# Mutating a minibinder against a dehydratase

The target is 3-hydroxyacyl-[acyl-carrier-protein] dehydratase from Micrococcaceae.

Target sequence: MSTTLQAGDILSRLPHRHPMVLLDRVEDLNYGKSATGIKNITISDPVLQGHFPNNPVYPGVYMIEASAQLCGLLLGSPAGEDGPVLGYLASVRKFKFVTPVHPGDVLNIQARAGVSHANLADFSVDIKVSGKIVASGSLALARIDPDPST

Starting binder: SNYLSELLSGMSDDQQIRFFRKAFNAGLVPSSFRLFNLSLEKYAELFEDIVEAQFQYYLESADQAESEEERQEYKKMASEFFKNLEKARNEALN

Computed backbone of the complex, before any changes:
């Protein structure tokens, strides 16, 4: 059964202290398997400040960050899922940006879990706008147990 | 790629840590990029991979641009990204 997360649900499950949560919605969440993240790119986004007055372009580093946040939610658990999932982006591999992303675009970020080893989980990611690939790549997250030292 | 292969060259461990923190504080790398439970070597590899991907994004956009004006804007984006990285690097070398 797929699960949809609204923005409030996302905020409660990620460990971000600053309003750095980039996802607007998560659809078709299958914990440990796959998920779709939705991100609206708006002209008012502070990320676009000073990134070219006549041609605003959403930076690729933030598309990587949004993908990492989505993969962090995939590490969560449906049963007894209290508290945030803590993890760090451990690697980025073969991430390519095929076309520029502009205000008015809606990112459809599709993540699929790969092989996991202890506290390390691999993911593949495709990002689409209007059904066309705009970026793709692989990343790995390292899970951090919140009980150990900070 | 070769554009960024010498970015960390000549830096001590302390200088690298300062550089990574300045780049993060300047918004040049994602927030997931905090120095935490990773060796400095692994963090440097991750930093270089992300910076390379961002740099290539601008260069590929320039190669695919439909007009000369658009091409020059993407080249300017790449140049500004590089200048901001160099600024963070120079501040870390102080």
């Amino acid at each position: 059964m797929s699960t949809t997360l609204q923005a409030g649900d996302i905020l409660s499950r990620l460990p971000h202290r600053h309003p750095m949560v980039l996802l607007d919605r998560v659809e078709d969440l299958n914990y440990g398997k796959s998920a779709t993240g939705i991100k609206n790119i708006t002209i008012s986004d502070p990320v676009l400040q000073g990134h070219f007055p006549n041609n605003p372009v959403y930076p690729g580093v933030y598309m990587i960050e949004a993908s990492a946040q989505l993969c962090g939610l995939l590490l969560g658990s449906p049963a007894g899922e209290d508290g945030p999932v803590l993890g760090y982006l451990a690697s980025v591999r073969k991430f390519k940006f095929v076309t520029p992303v502009h205000p008015g675009d809606v990112l459809n970020i599709q993540a699929r879990a790969g092989v996991s080893h202890a506290n390390l989980a691999d993911f593949s990611v495709d990002i689409k706008v209007s059904g066309k690939i705009v970026a793709s790549g692989s990343l790995a997250l390292a899970r951090i147990d919140p009980d150990p030292s900070t | 790629s070769n554009y960024l292969s010498e970015l960390l060259s000549g830096m001590s461990d302390d200088q690298q840590i300062r550089f990574f923190r300045k780049a993060f504080n300047a918004g040049l790398v994602p927030s997931s990029f905090r120095l935490f439970n990773l060796s400095l070597e692994k963090y440097a590899e991750l930093f270089e991979d992300i910076v390379e991907a961002q740099f290539q994004y601008y260069l590929e956009s320039a190669d695919q641009a439909e007009s000369e004006e658009e091409r020059q804007e993407y080249k300017k984006m790449a140049s500004e990204f590089f200048k901001n990285l160099e600024k963070a690097r120079n501040e870390a070398l102080n």

All structures and binding changes described here are computed predictions, not experimental observations.

## Step 1: E60R

Would you keep the E60R variant or drop it? Keep it; predicted binding improves, making it the running best. In binder helix 3, Glu60 only grazes target Phe97, whereas arginine hydrogen-bonds to that residue's backbone. Its longer reach and ability to donate hydrogen bonds probably help. Contacts with target His51 and Phe52 also appear, while a hydrogen bond to target Tyr62 disappears.

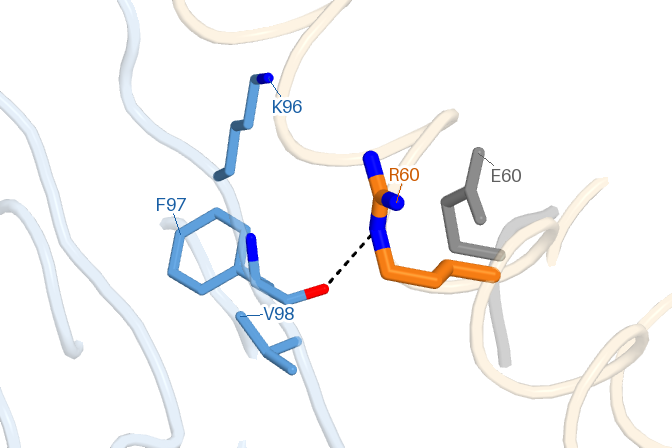
E60R, with the old side chain gray, the new one orange, and target Lys96, Phe97 and Val98 blue. Only one of the repeated predictions is pictured each time, with dashes for its possible hydrogen bonds; a bond that most other predictions lack is treated as absent in the text.

## Step 2: E73K

Is there any binding benefit from E73K? None; it is a predicted liability. Glu73, in binder helix 4, only brushes target Asn55, yet with lysine the binder cannot be placed reliably. So faint a contact does not explain the loss.

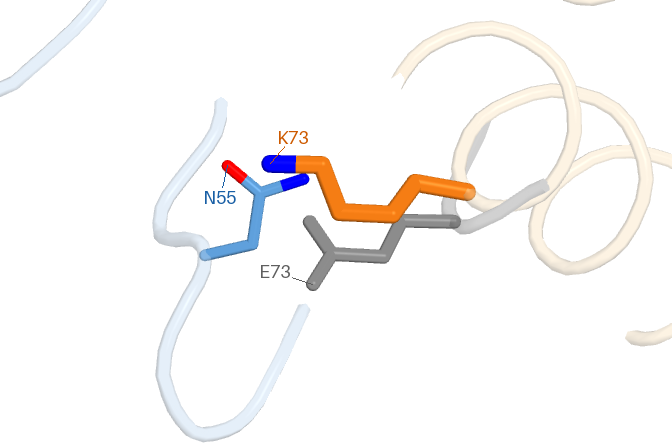
E73K beside target Asn55.

## Step 3: Y74S

Does Y74S make a better, worse or equivalent binder? A far worse one, by prediction. Tyr74 in binder helix 4 rests against target Val57 and Pro100, and serine leaves the binding arrangement uncertain. Such a small, polar side chain probably cannot cover this hydrophobic patch.

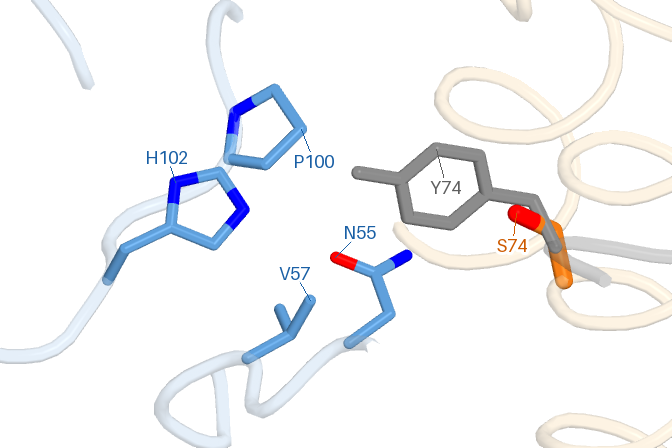
Y74S with target Asn55, Val57, Pro100 and His102.

## Step 4: Q64S

In which direction does Q64S push binding? Downward, in the model. Gln64 in binder helix 3 hydrogen-bonds to the backbone of target Val98, and the variant yields no dependable complex. Serine can form hydrogen bonds too, but is probably too short to span this gap.

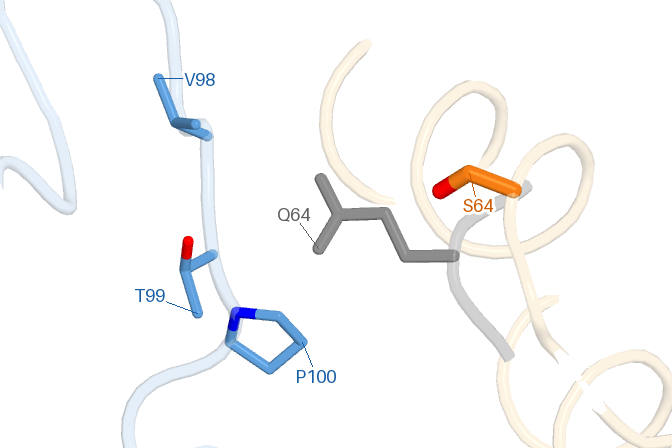
Q64S near target Val98, Thr99 and Pro100.

## Step 5: I50W+Q54E

Can you tell whether I50W+Q54E improves or worsens binding? It greatly worsens predicted binding and leaves the binder's placement unresolved. In binder helix 3, Ile50 normally nestles against target Ile64 and Val92, while Gln54 hydrogen-bonds to the backbone of target Gly60 and Val61. Tryptophan may be too bulky, or the new charge costly; this step cannot separate the two.

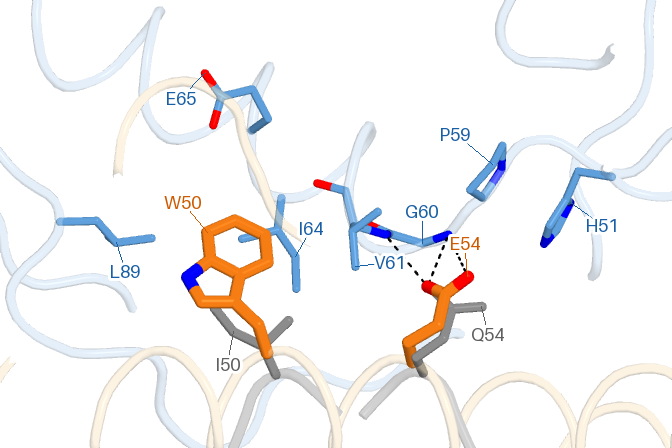
I50W+Q54E among target residues including Gly60, Val61, Ile64 and Leu89.

## Step 6: E70R

Would you keep E70R or drop it? Keep it; modelled binding improves, and it joins E60R in the running best. Glu70 in binder helix 4 has no lasting target contact. Arginine hydrogen-bonds to the backbone of target Asn54 and lies against Asn55, a new foothold that plausibly explains the gain. Binder Ser32 also gains a backbone hydrogen bond with target Leu89, although binder Tyr58 lets go of target His51.

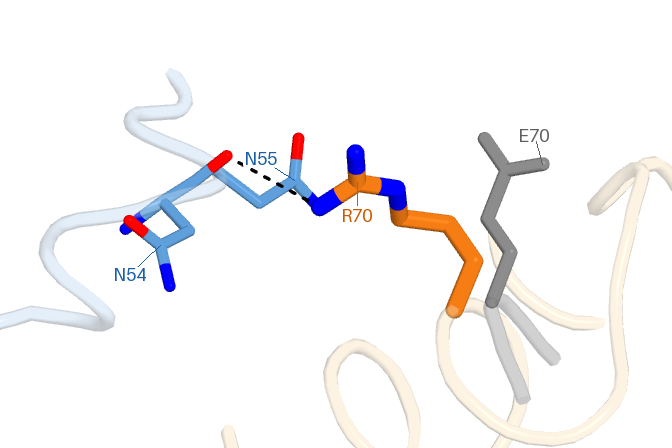
E70R beside target Asn54 and Asn55.

## Step 7: R34Q+E45K+Q54E+M77K

Does R34Q+E45K+Q54E+M77K bring any binding benefit? Yes, a predicted benefit, and all four mutations enter the running best. Binder loop residue 34 gives up its contact with target Tyr88, and residue 45 in helix 3 makes no steady contact before or after. Binder Glu54 retains the hydrogen bonds to target Gly60 and Val61, while Lys77 in helix 4 lies against target Phe52 and Val57, as methionine did.

A carboxylate suits backbone NH groups, but no single mutation can take the credit. The tolerance of Glu54 here does suggest that Trp50 is the problem in step 5.

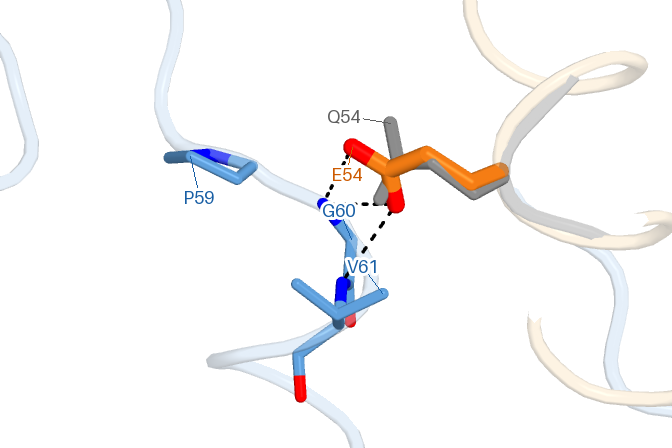
Q54E with target Pro59, Gly60 and Val61.

## Step 8: R70E

Is the R70E variant a better, worse or equivalent binder? It is predicted to be far worse, so arginine stays. Binder Arg70 both leans on and hydrogen-bonds to target Asn55, which glutamate hardly reaches. New hydrogen bonds from binder Tyr74 and Lys77 apparently fail to compensate. This reversal supports the reading of step 6.

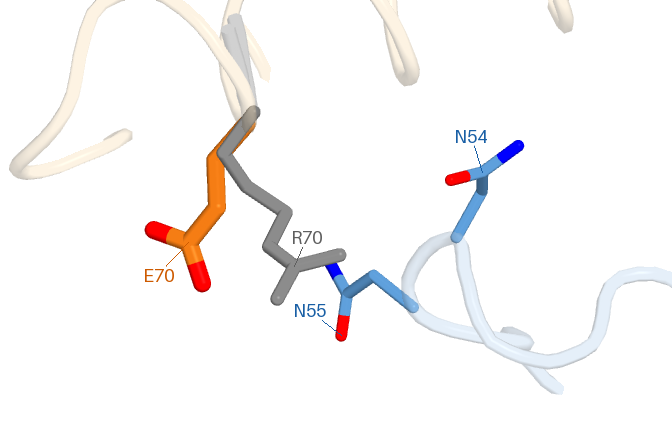
R70E next to target Asn54 and Asn55.

## Step 9: K77E

Which way does K77E push binding? Sharply downward, according to the prediction. Binder residue 77 touches target Phe52 and Val57 as either lysine or glutamate, so these contacts do not explain the drop. A negative charge may be poorly tolerated beside this hydrophobic patch. Binder Ala53 also loses contact with target Phe97.

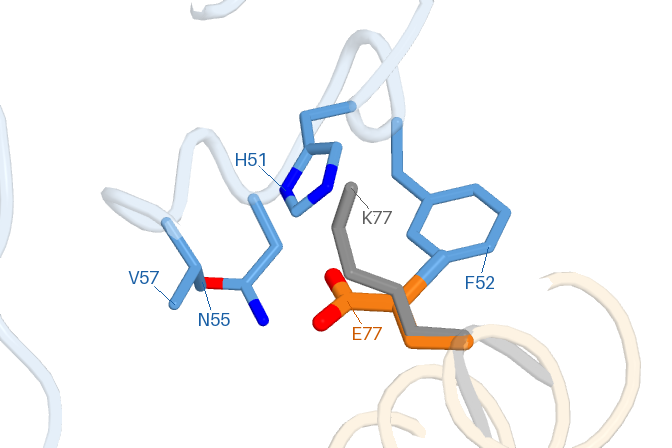
K77E with target His51, Phe52, Asn55 and Val57.

## Step 10: F19L+F24I

Does F19L+F24I improve or worsen binding? It improves computed binding, and both mutations join the running best. Neither position, in binder helix 2, steadily touches the target before or after. Elsewhere, binder Pro30 gains contacts with target Ile64 and Leu89, and binder Ser32 regains a backbone hydrogen bond with that leucine. Binder Asn37 and Leu38 leave target Tyr88. The smaller side chains may repack the binder and reseat this loop, though their separate effects are unknown.

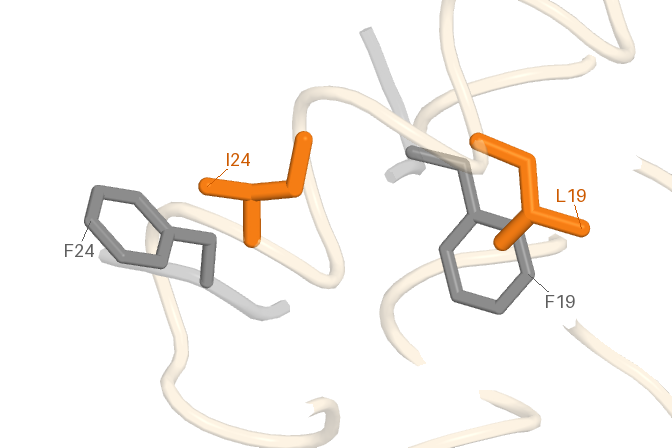
F19L+F24I, with no target residue near enough to draw.

## Step 11: Y57L+S61Y

Would you keep or drop Y57L+S61Y? Drop it; predicted binding suffers. Tyr57 in binder helix 3 is cradled by target residues including Pro59, Met63 and Phe97, and hydrogen-bonds to the backbone of target Tyr58 and Val101. Leucine retains only the Phe97 contact.

Binder Ser61 touches target Pro100; tyrosine there adds target Val57, Phe97 and Thr99, with a hydrogen bond to the last one's backbone. These gains apparently cannot replace the original tyrosine's ring and hydroxyl.

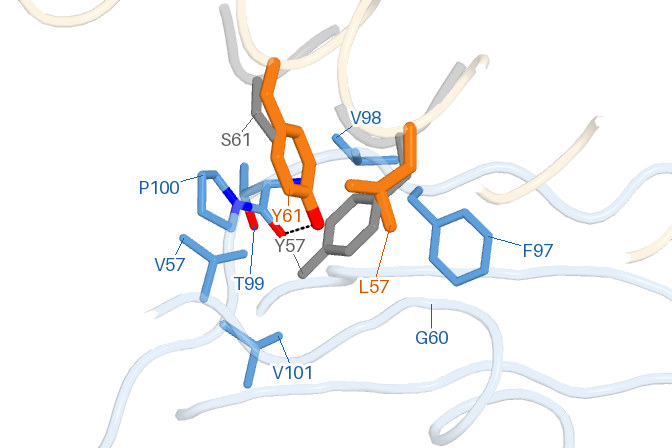
Y57L+S61Y amid target residues including Val57, Phe97, Thr99 and Pro100.

## Step 12: D49P

Is any binding benefit expected from D49P? None; it is a large predicted liability. Binder residue 49 only skims target Val92 in either form, but it lies within helix 3, which proline probably distorts. The binder shifts, and its Ser32 loses hydrogen bonding to target Glu65.

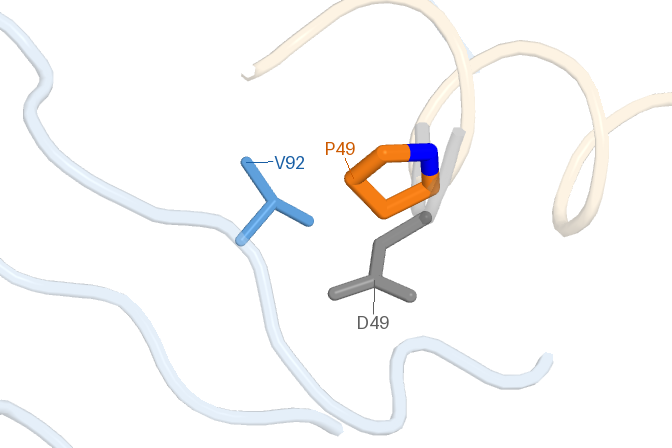
D49P near target Val92.

## Step 13: P30M+K77L

How would you rate P30M+K77L: better, worse or equivalent? Far worse in predicted binding. Replacing Pro30 in the binder loop trades contacts with target Ile64 and Leu89 for Tyr62, and binder Ser32 loses its backbone bond with target Leu89. Binder Leu77 keeps lysine's contact with target Phe52 and adds His51 and Val57. Losing proline's rigidity may unsettle the loop, but either mutation could be responsible.

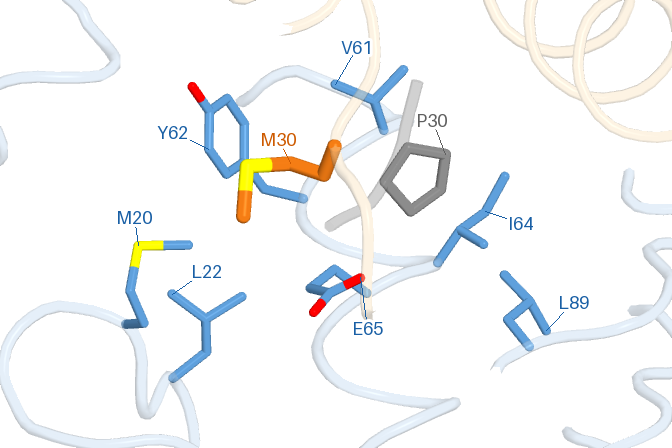
P30M with target residues including Val61, Tyr62, Ile64, Glu65 and Leu89.

## Step 14: Y74L

In which direction does Y74L move binding? Downward, as modelled. Binder Tyr74 spans target Asn55, Val57 and Pro100, while leucine reaches only Val57. Nearby, binder Arg70 changes hydrogen-bond partners. Hydrophobicity alone seems insufficient without the ring's breadth.

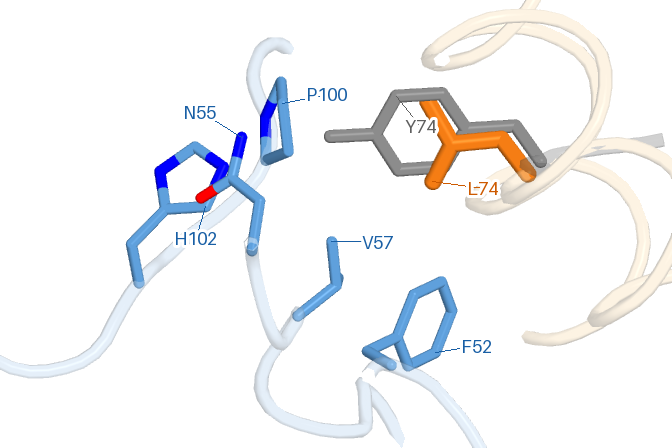
Y74L with target Phe52, Asn55, Val57, Pro100 and His102.

## Step 15: P30F+Y58F

Can you tell whether P30F+Y58F helps or harms binding? It harms predicted binding severely. Binder residue 58, in helix 3, makes only glancing contact either way. At binder position 30, phenylalanine loses target Val61, Ile64 and Leu89 and picks up Tyr62. The backbone bond between binder Ser32 and target Leu89 breaks again, though binder Phe33 gains contacts. The resemblance to step 13 points to the missing proline, without isolating it.

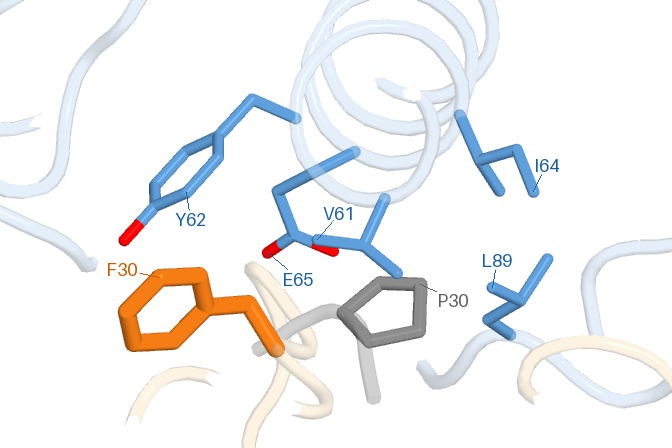
P30F beside target Val61, Tyr62, Ile64, Glu65 and Leu89.

## Step 16: L38V+Y74I

Would you keep the L38V+Y74I variant or drop it? Drop it; predicted binding falls steeply, and no trustworthy arrangement emerges. Beforehand, Leu38 in the binder loop touches target Ala90, and binder Tyr74 covers target Asn55, Val57 and Pro100. Steps 3 and 14 make the lost ring a likely cause, although shortening residue 38 may contribute.

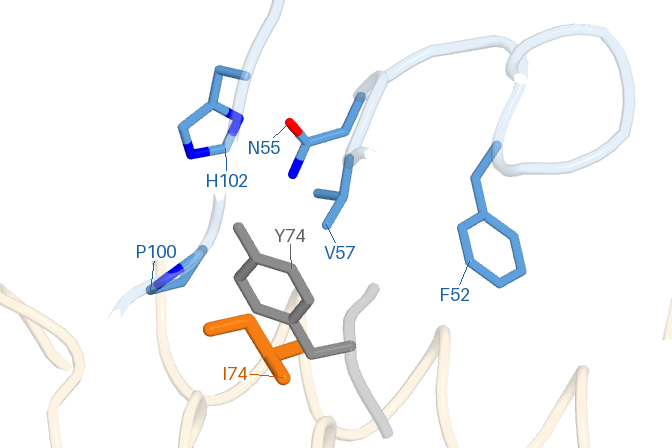
Y74I near target Phe52, Asn55, Val57, Pro100 and His102.

## The final design

The overall best comes from step 10 and carries F19L+F24I+R34Q+E45K+Q54E+E60R+E70R+M77K. It is predicted to bind far better than the starting design.

Final binder: SNYLSELLSGMSDDQQIRLFRKAINAGLVPSSFQLFNLSLEKYAKLFEDIVEAEFQYYLRSADQAESEERRQEYKKKASEFFKNLEKARNEALN

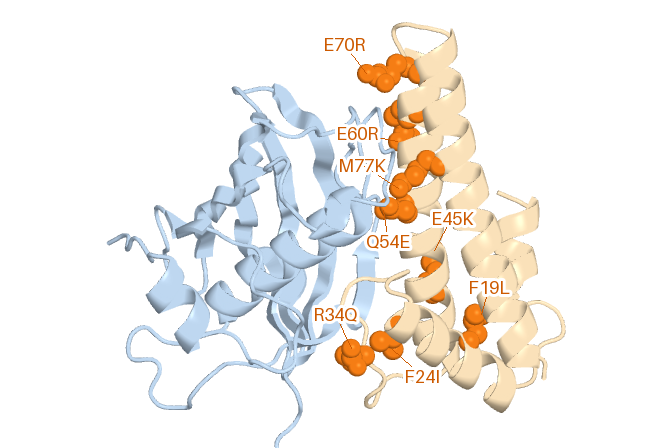
The final complex, with the target pale blue, the binder pale orange and the side chains that differ from the start as orange spheres.

## What this target wants from a binder

The predictions favor side chains that reach the backbone of the target's loops. Binder Arg60 bonds to target Phe97, binder Gln64 to target Val98, and binder Arg70 to target Asn54, and single mutations support each choice. Glutamate or glutamine at binder position 54 can engage target Gly60 and Val61.

They also favor broad rings around target Val57 and Pro100. The evidence is clearest for binder Tyr74, while that for binder Tyr57 comes from a paired mutation. Paired mutations likewise suggest keeping a moderately sized hydrophobic residue at binder position 50, and proline at position 30, near where binder Ser32 bonds to target Glu65 and Leu89. Positions away from the interface deserve attention too, as F19L+F24I shows.

The predictions argue against proline at binder position 49, serine at 64, lysine at 73, a non-aromatic residue at 74 and glutamate at 77. Neither added positive charge nor new contacts guarantee better predicted binding, so each side chain should be judged by what it reaches and what it replaces.